# A Glutamate Among Phenylalanines: Notes on Binding a Phasin Domain

The residue that gives this site its character is a glutamate. It sits on a helical surface made mostly of oily side chains, several of them phenylalanines, with a few polar amides between. A binder therefore has to cover a greasy face and also answer a negative charge. The target is a phasin domain-containing protein from Gammaproteobacteria, and the binder is a 92-residue helical minibinder. Structures and binding changes alike came from computation; nothing here was measured in a laboratory.

Target sequence: MENQIIDQLTAATSKSYETMKDLGDINTSALRKITDLQFNFITKNVESGIEQANSLNSKKDAKDIFASSAEFVSDYNEKIIDFTSQTVEILNQSRDEATSLFEKAIATKAAPAKKPAKAKAKTAKPAARKAARKAA

Starting binder: NKLTPAERSFAEDVIDRLEASGVRSKEGKKVIELFKKAVEKDDSDDFKKAKDALIEAARDDPSLRSVLAGGPQSLLQDIQEKAFESLRKKNN

Structure prediction before any mutation:
Amino acid sequence: MENQIIDQLTAATSKSYETMKDLGDINTSALRKITDLQFNFITKNVESGIEQANSLNSKKDAKDIFASSAEFVSDYNEKIIDFTSQTVEILNQSRDEATSLFEKAIATKAAPAKKPAKAKAKTAKPAARKAARKAA
Amino acid sequence: NKLTPAERSFAEDVIDRLEASGVRSKEGKKVIELFKKAVEKDDSDDFKKAKDALIEAARDDPSLRSVLAGGPQSLLQDIQEKAFESLRKKNN
């Protein structure tokens, strides 16, 4: 009996440590991916901006300058949207990995169904109506 | 090859921002000197080397990355200002 308790505490401690390590790895990977994405976005747009400015120097008509500039701004906004979308995708993937890992780590107690709102009421919007009083 | 007006403007802007930010790192000072060399020699190849050095250094240096991150917005403003200035001269 005493040995079973010690074995259970040892296993729980070891699993908790592994879970924390794996969460750290997920976070570090996500930060690295976003940093690389940001750096690539910045460097590409610096190069594109220089090329655009050089192209404008060969144009003499203000109408041509405005038309070319408007197209460049439109293309730049599209790149911002792409960058933002890719960043969100990385964050969502990292969140999904962390959620899966956390759910596995608490599997023995995961269905408290009654326990605290799963460590948090993070997504308030969808829970707004249903948070209603299921617990009541 | 000579600096284009765009390359000269970018180089001078980077030099000004790095000096204004008070950068003290060896990498930041090297980047300043490379851009100053490119401007002084009016050499587009030296400009490209300076740009690549800034990009490389900015990968691991947050203060240089901050200067580089302002580049796209600064270039957009410069493009729009040139278009506006052209209209002002045409109307004058």

In the starting model, the binder's Lys51, on helix 3, formed a salt bridge with the target's Glu47. Helix 4 supplied much of the oily contact, and helix 1 added Phe10. Each step below was built on the current lead, which changed only when a variant ranked higher.

## Step 1: p.Lys48Asp + p.Leu87Met

This pair was predicted to weaken binding greatly, and the lead stayed as it was. Lys48, on helix 3, had made no steady contact with the target, while Leu87, on helix 4, had rested against the target's Phe66. The model gave no reliable placement for the double mutant. The old contacts do not explain so large a drop, nor say which mutation mattered more.

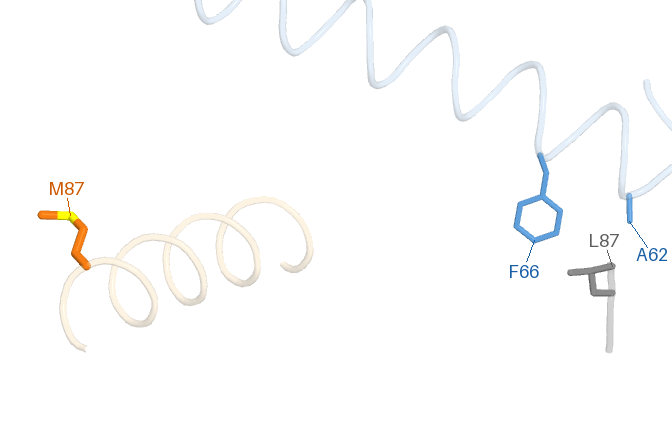
Close-up of p.Leu87Met laid onto the earlier design's pose, with the old side chain gray, the new one orange, and the target's Ala62 and Phe66 blue. The close-ups each come from a single predicted structure, whose polar contacts are dashed; the discussion ignores those that don't recur across predictions.

## Step 2: p.Glu7Arg + p.Phe47Arg + p.Leu75Ser

Computed binding went down sharply, so none of the three was kept. On the binder, Phe47 (helix 3) had covered the target's Ile50, and Leu75 (helix 4) had nestled against Val46, Gly49 and Ile50. Glu7, on helix 1, had only grazed Ile50 and Asn54. No dependable pose emerged. A likely reason is that charged and polar groups replaced oily ones over an oily patch, though the mutations were not separated.

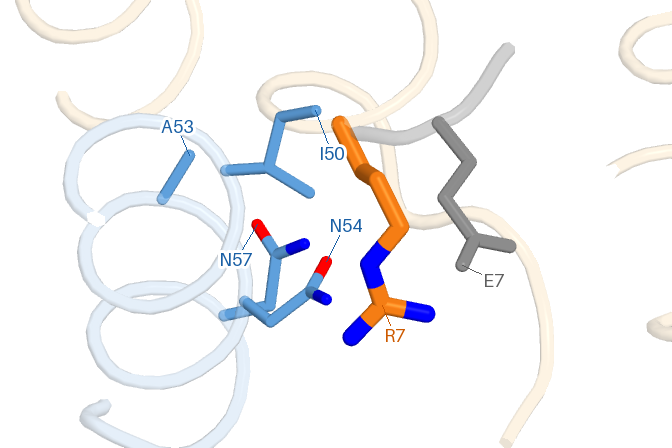
Close-up of p.Glu7Arg laid onto the earlier design's pose, with the target's Ile50, Ala53, Asn54 and Asn57.

## Step 3: p.Ala6Gly + p.Leu75Ala

The change was predicted to leave binding about where it was, and the lead was retained. Ala6, on helix 1, had touched the target's Ala53; as glycine, its backbone hydrogen-bonded to Asn54 instead. Ala75 lost the steady contacts that Leu75 had made with Val46, Gly49 and Ile50. The pose also shifted, bringing the binder's Arg65 against Ile42. These gains may have offset the lost oily contact, but the pair cannot show how much each side weighed.

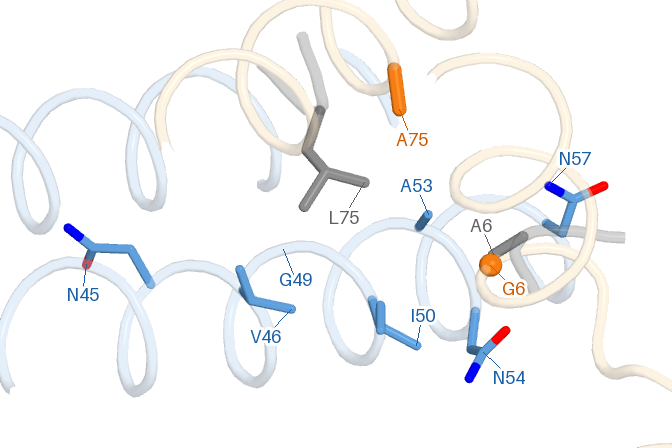
Close-up of p.Ala6Gly + p.Leu75Ala with the target's Asn45, Val46, Gly49, Ile50, Ala53, Asn54 and Asn57.

## Step 4: p.Ile55Tyr + p.Pro72Thr + p.Leu75Val

This triple ranked far lower than the current lead and was dropped. Ile55, on helix 3, had lain against the target's Phe39 and Thr43. Pro72, on helix 4, had met Asn45, Val46 and Tyr76, close to where Leu75 covered Val46, Gly49 and Ile50. The model could not settle on a pose. Three contacting side chains changed size or polarity at once, which may have disturbed the fit, but no single one can be blamed.

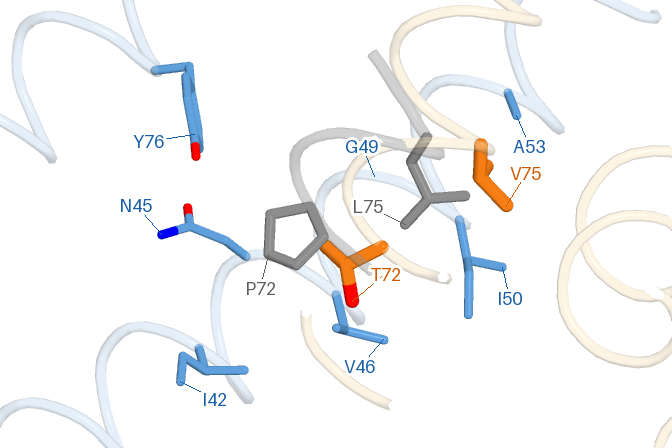
Close-up of p.Pro72Thr + p.Leu75Val laid onto the earlier design's pose, with the target's Ile42, Asn45, Val46, Gly49, Ile50, Ala53 and Tyr76.

## Step 5: p.Arg59Glu + p.Phe84Glu

The two glutamates were expected to hurt, and the lead was unchanged. Arg59, on helix 3, had stretched along the target's Phe39, and Phe84, on helix 4, had made slight contact with Phe66. The mutant's placement was too uncertain to read. One plausible inference is that acidic groups suit these aromatic neighbors poorly, though the two positions were never tested apart.

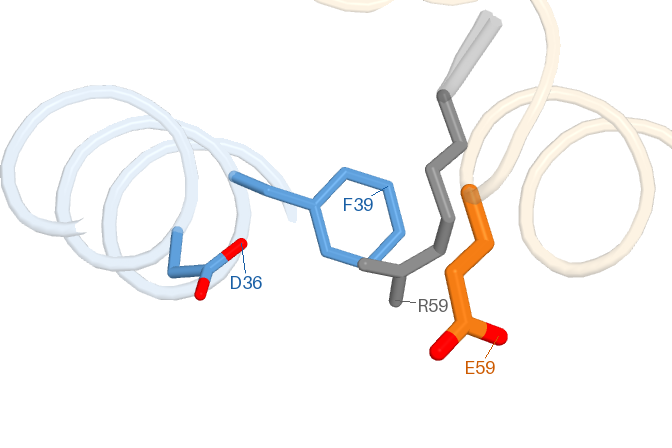
Close-up of p.Arg59Glu with the target's Asp36 and Phe39.

## Step 6: p.Phe10Leu + p.Gly71Trp

Computed binding went down, and the lead held. Phe10, on helix 1, had filled space against the target's Val46 and Ile50; leucine is still oily but smaller. Gly71, on helix 4, had come only lightly near Val46, and tryptophan put a very large group there. With no trustworthy pose, either the lost bulk or the added bulk could be responsible.

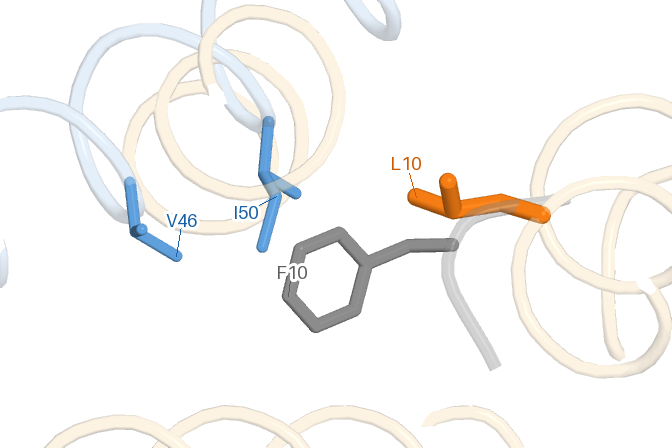
Close-up of p.Phe10Leu laid onto the earlier design's pose, with the target's Val46 and Ile50.

## Step 7: p.Ile55Arg + p.Arg59His + p.Leu68His

This set ranked lower, and the lead was kept. On helix 3, Ile55 had touched the target's Phe39 and Thr43, and Arg59 had also lain along Phe39. On helix 4, Leu68 had pressed against Ile42. The new arrangement could not be modelled with confidence. Swapping two oily side chains for polar or charged ones probably cost favorable contact, although the share owed to each mutation is unknown.

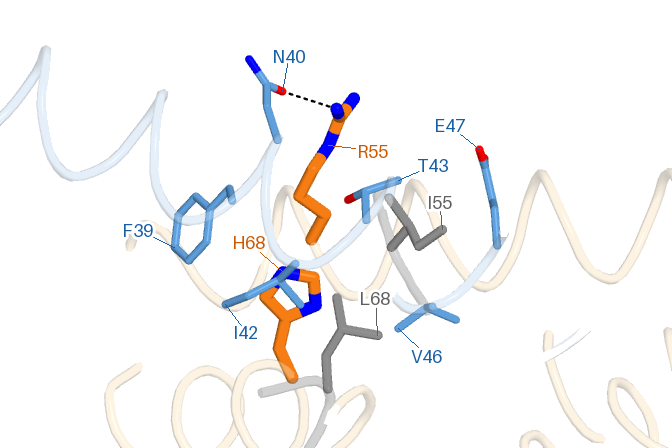
Close-up of p.Leu68His + p.Ile55Arg with the target's Phe39, Asn40, Ile42, Thr43, Val46 and Glu47.

## Step 8: p.Lys82Ile

This single mutation was predicted to strengthen binding, and it became the current lead. Lys82, on helix 4, had merely skimmed the target's Asn57. Isoleucine settled against Ala53 and Leu56 instead, so an oily side chain now met oily neighbors, the likeliest source of the gain. There were costs: the binder's Ala6 lost its contact with Ala53, and its Asp52 came close to Glu47, placing two negative charges near each other.

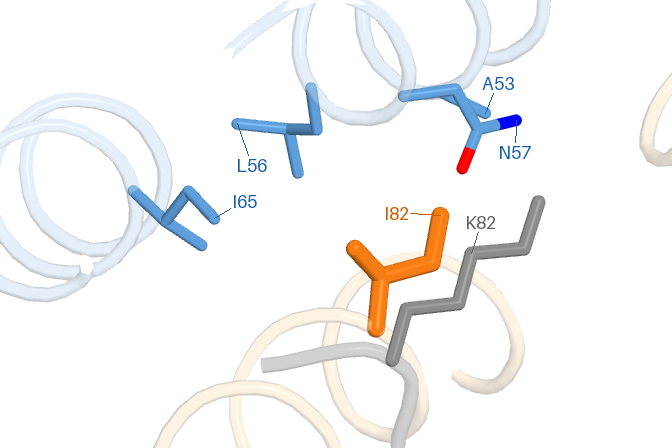
Close-up of p.Lys82Ile with the target's Ala53, Leu56, Asn57 and Ile65.

## Step 9: p.Pro72Gln

Computed binding barely moved, and the mutation was not carried forward. In the new lead, Pro72 on helix 4 touched the target's Ile42, Asn45, Val46 and Tyr76. Glutamine kept Asn45 and Val46, gave up Ile42, and hydrogen-bonded to Tyr76, while the binder's Leu68 gained contact with Val46. The new polar bond and the lost oily contact may roughly have cancelled.

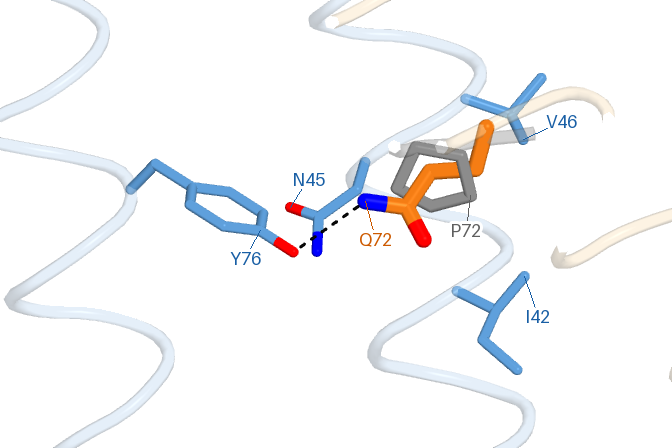
Close-up of p.Pro72Gln with the target's Ile42, Asn45, Val46 and Tyr76.

## Step 10: p.Leu87Ile

The swap ranked level with the current lead, which remained in place. Near the end of helix 4, both leucine and isoleucine lay against the target's Phe66. The two are similar in size and equally oily, so a neutral prediction fits the unchanged contact.

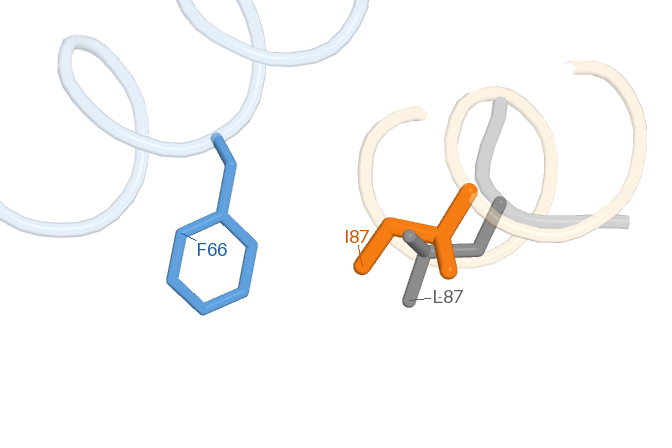
Close-up of p.Leu87Ile with the target's Phe66.

## Step 11: p.Lys51Gln

This lone mutation was predicted to weaken binding severely, and it was rejected. Lys51, on helix 3, had held the salt bridge to the target's Glu47. Glutamine is polar but uncharged, so it could not replace that ionic pairing. The model also lost its confident pose, and the missing positive charge is the most likely cause.

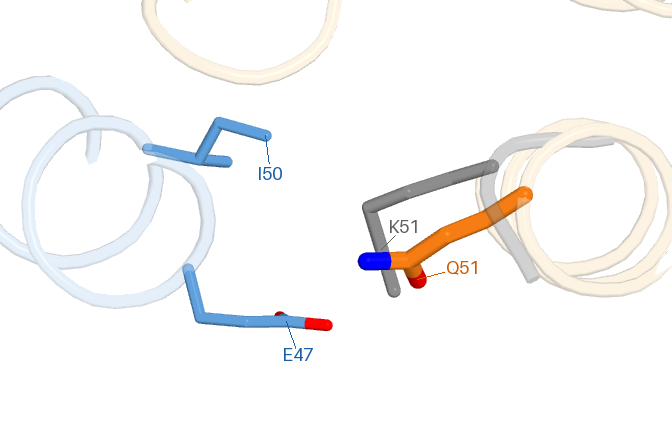
Close-up of p.Lys51Gln laid onto the earlier design's pose, with the target's Glu47 and Ile50.

## Step 12: p.Pro5Tyr + p.Leu76Val

The pair was expected to help, and it became the current lead. Residue 5, at the start of helix 1, only brushed the target's Asn57 both before and after. On helix 4, Leu76 had met Phe72 and Tyr76; the shorter valine kept only Tyr76. The binder's Gln80 gained Val73, while Ile79 lost Leu56. These contacts do not clearly account for the improvement, and the credit cannot be divided.

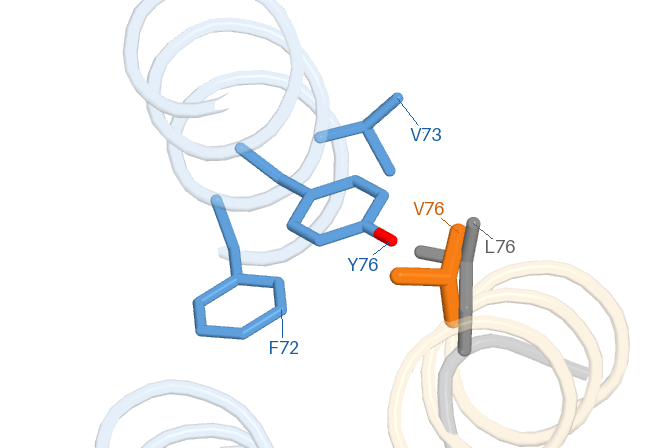
Close-up of p.Leu76Val with the target's Phe72, Val73 and Tyr76.

## Step 13: p.Ala58Trp + p.Ala69Ile + p.Leu75Tyr

Predicted binding fell steeply, and the lead stood. Ala58, on helix 3, had lightly approached the target's Phe39. On helix 4, Ala69 had sat against Ile42 and Leu75 against Val46, Gly49 and Ile50. All three replacements were bulkier, and no firm pose survived. Crowding is a reasonable suspicion, but the combination does not show where it arose.

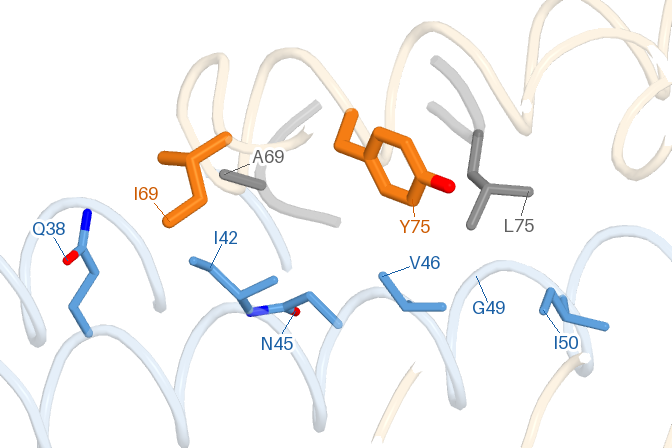
Close-up of p.Leu75Tyr + p.Ala69Ile laid onto the earlier design's pose, with the target's Gln38, Ile42, Asn45, Val46, Gly49 and Ile50.

## Step 14: p.Ala83His

On its own, this mutation ranked far lower, and it was set aside. Ala83, on helix 4, had made a small oily contact with the target's Phe66. Histidine is larger and more polar, and the model could no longer place the binder confidently. Poor accommodation of that extra size is one possible reason, at least in this version of the binder.

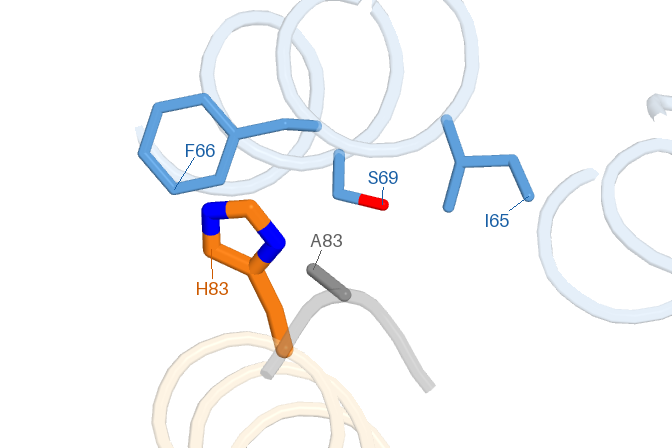
Close-up of p.Ala83His laid onto the earlier design's pose, with the target's Ile65, Phe66 and Ser69.

## Step 15: p.Thr4Tyr + p.Pro72Trp + p.Leu87Ile

Binding was predicted to weaken greatly, so the lead did not change. Yet this variant did have a readable pose. Tyr4, in the loop before helix 1, kept contact with the target's Asn54 but lost threonine's hydrogen bond. On helix 4, Trp72 reached Gly49 and Phe72 and hydrogen-bonded to Tyr76, while Ile87 still covered Phe66. Elsewhere, the binder's Glu7 lost a hydrogen bond to Asn54. The losses look too small to explain the fall: more contact did not mean a better prediction.

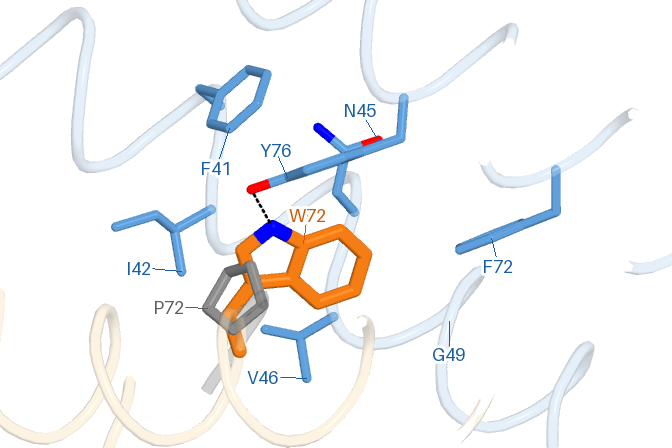
Close-up of p.Pro72Trp with the target's Phe41, Ile42, Asn45, Val46, Gly49, Phe72 and Tyr76.

## Step 16: p.Pro72Gln + p.Asp78Tyr + p.Ala83His

Together, these helix 4 mutations ranked higher and became the current lead. Gln72 kept the target's Ile42, Asn45 and Val46 and hydrogen-bonded to Tyr76. Asp78 had made no steady contact; Tyr78 touched Ala53 and hydrogen-bonded to Asn57. His83 met Phe66, Ser69, Ala70 and Val73, with a hydrogen bond to Ser69. New polar and aromatic contacts may explain the gain. Histidine had failed alone at position 83, so its value appears to depend on context.

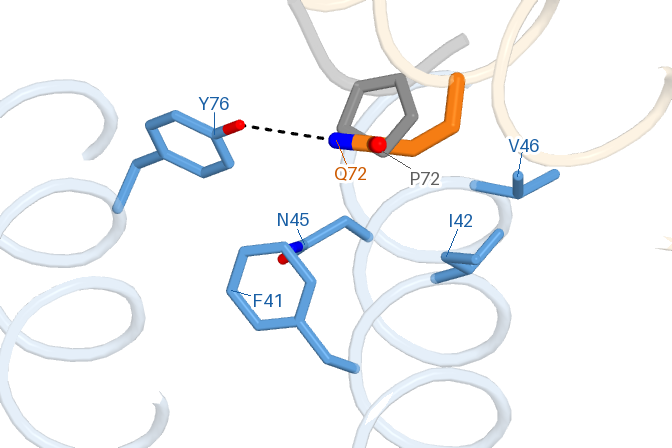
Close-up of p.Pro72Gln with the target's Phe41, Ile42, Asn45, Val46 and Tyr76.

## Step 17: p.Glu7Thr + p.Phe10Lys + p.Ala58Met

This combination was expected to hurt badly, and the lead was left alone. On helix 1, Phe10 had covered the target's Val46, and Glu7 had lightly touched Ile50 and Asn54. Ala58, on helix 3, had skirted Phe39. The mutant's pose was unreliable. Placing lysine's charge where an aromatic ring had met an oily valine is a plausible fault, but the other two changes may have contributed.

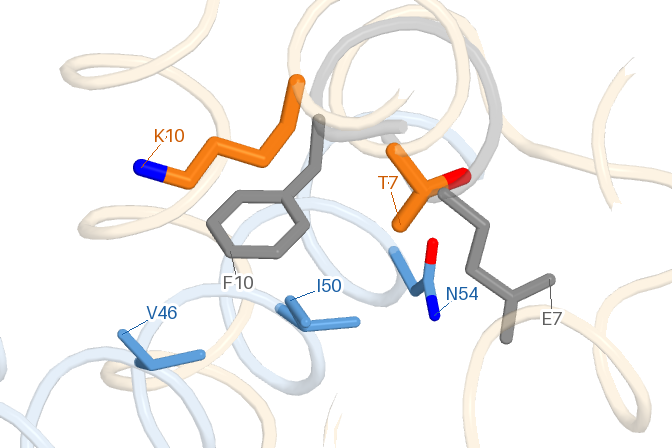
Close-up of p.Phe10Lys + p.Glu7Thr laid onto the earlier design's pose, with the target's Val46, Ile50 and Asn54.

## Step 18: p.Thr4Ile + p.Ala69Ser

The result was close to a tie, and the lead was retained. In the loop, Thr4 had hydrogen-bonded to the target's Asn54; Ile4 gave that up but spread over Ala53, Asn54 and Asn57. Ser69, on helix 4, still touched Ile42. Gln72 lost its hydrogen bond to Tyr76, while Lys51 gained contact with Ile50. Oily gains and polar losses may have balanced.

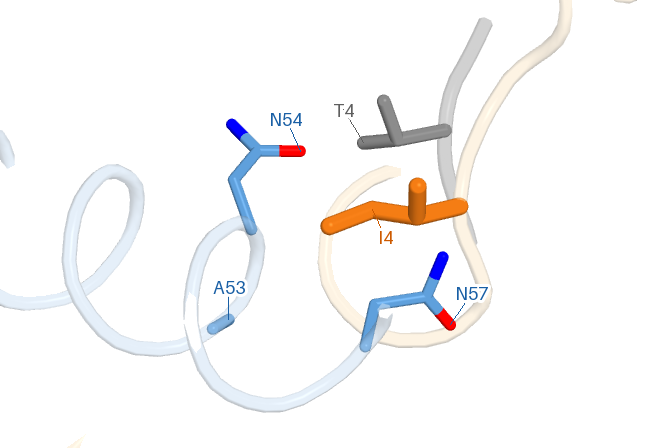
Close-up of p.Thr4Ile with the target's Ala53, Asn54 and Asn57.

## Step 19: p.Ala58Leu + p.Ala69Met

Computed binding dropped by a large margin, and the lead was unchanged. Ala58, on helix 3, had only neared the target's Phe39, while Ala69, on helix 4, had rested on Ile42. Both replacements were larger and oily, yet no confident pose resulted. Excess bulk may be the problem, though either position could be its source.

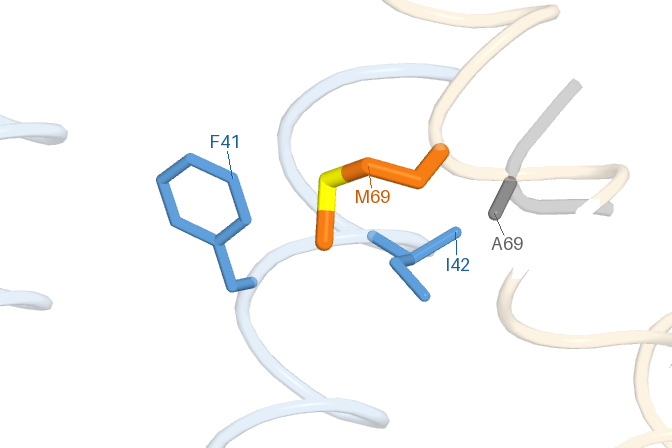
Close-up of p.Ala69Met with the target's Phe41 and Ile42.

## The Best Design and Its Lessons

The best-ranked design was the lead from Step 16, carrying p.Pro5Tyr, p.Pro72Gln, p.Leu76Val, p.Asp78Tyr, p.Lys82Ile and p.Ala83His. It was predicted to bind far better than the starting binder, with a confidently modelled interface.

Final binder: NKLTYAERSFAEDVIDRLEASGVRSKEGKKVIELFKKAVEKDDSDDFKKAKDALIEAARDDPSLRSVLAGGQQSLVQYIQEIHFESLRKKNN

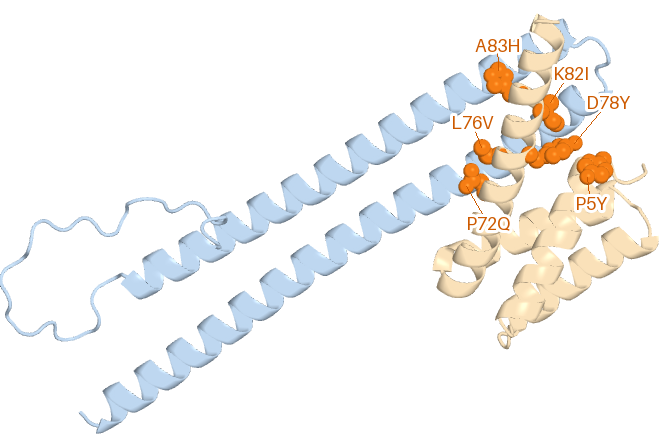
The whole final complex, with the target pale blue, the binder pale orange, and the side chains that differ from the start shown as orange spheres.

The predictions favor a positive charge facing the target's Glu47. Lys51 filled that role, and its neutral replacement failed when tested alone. They also favor oily side chains over the target's oily patches. Ile82 is the clearest case, since it improved the ranking by itself. Phe10, Phe47, Ile55 and Leu68 fit the same pattern, but their replacements were tested only in groups. Position 87 accepted leucine or isoleucine against Phe66.

Polar groups were useful at particular places. Gln72 and Tyr78 could hydrogen-bond to Tyr76 and Asn57, and His83 to Ser69, but histidine ranked well only alongside the other two. Position 75 resisted simple rules: alanine was tolerated with a shifted pose, whereas serine, valine and tyrosine appeared only in failing combinations.

What the predictions advise against is losing the charge at Lys51 and, more tentatively, putting charge at Phe10 or Phe47 or bulk at Ala58 and Ala69. Serine at 69 was tolerated, which suggests that small size matters there more than oiliness. Finally, a larger contact surface is no guarantee, as the tryptophan-containing variant showed.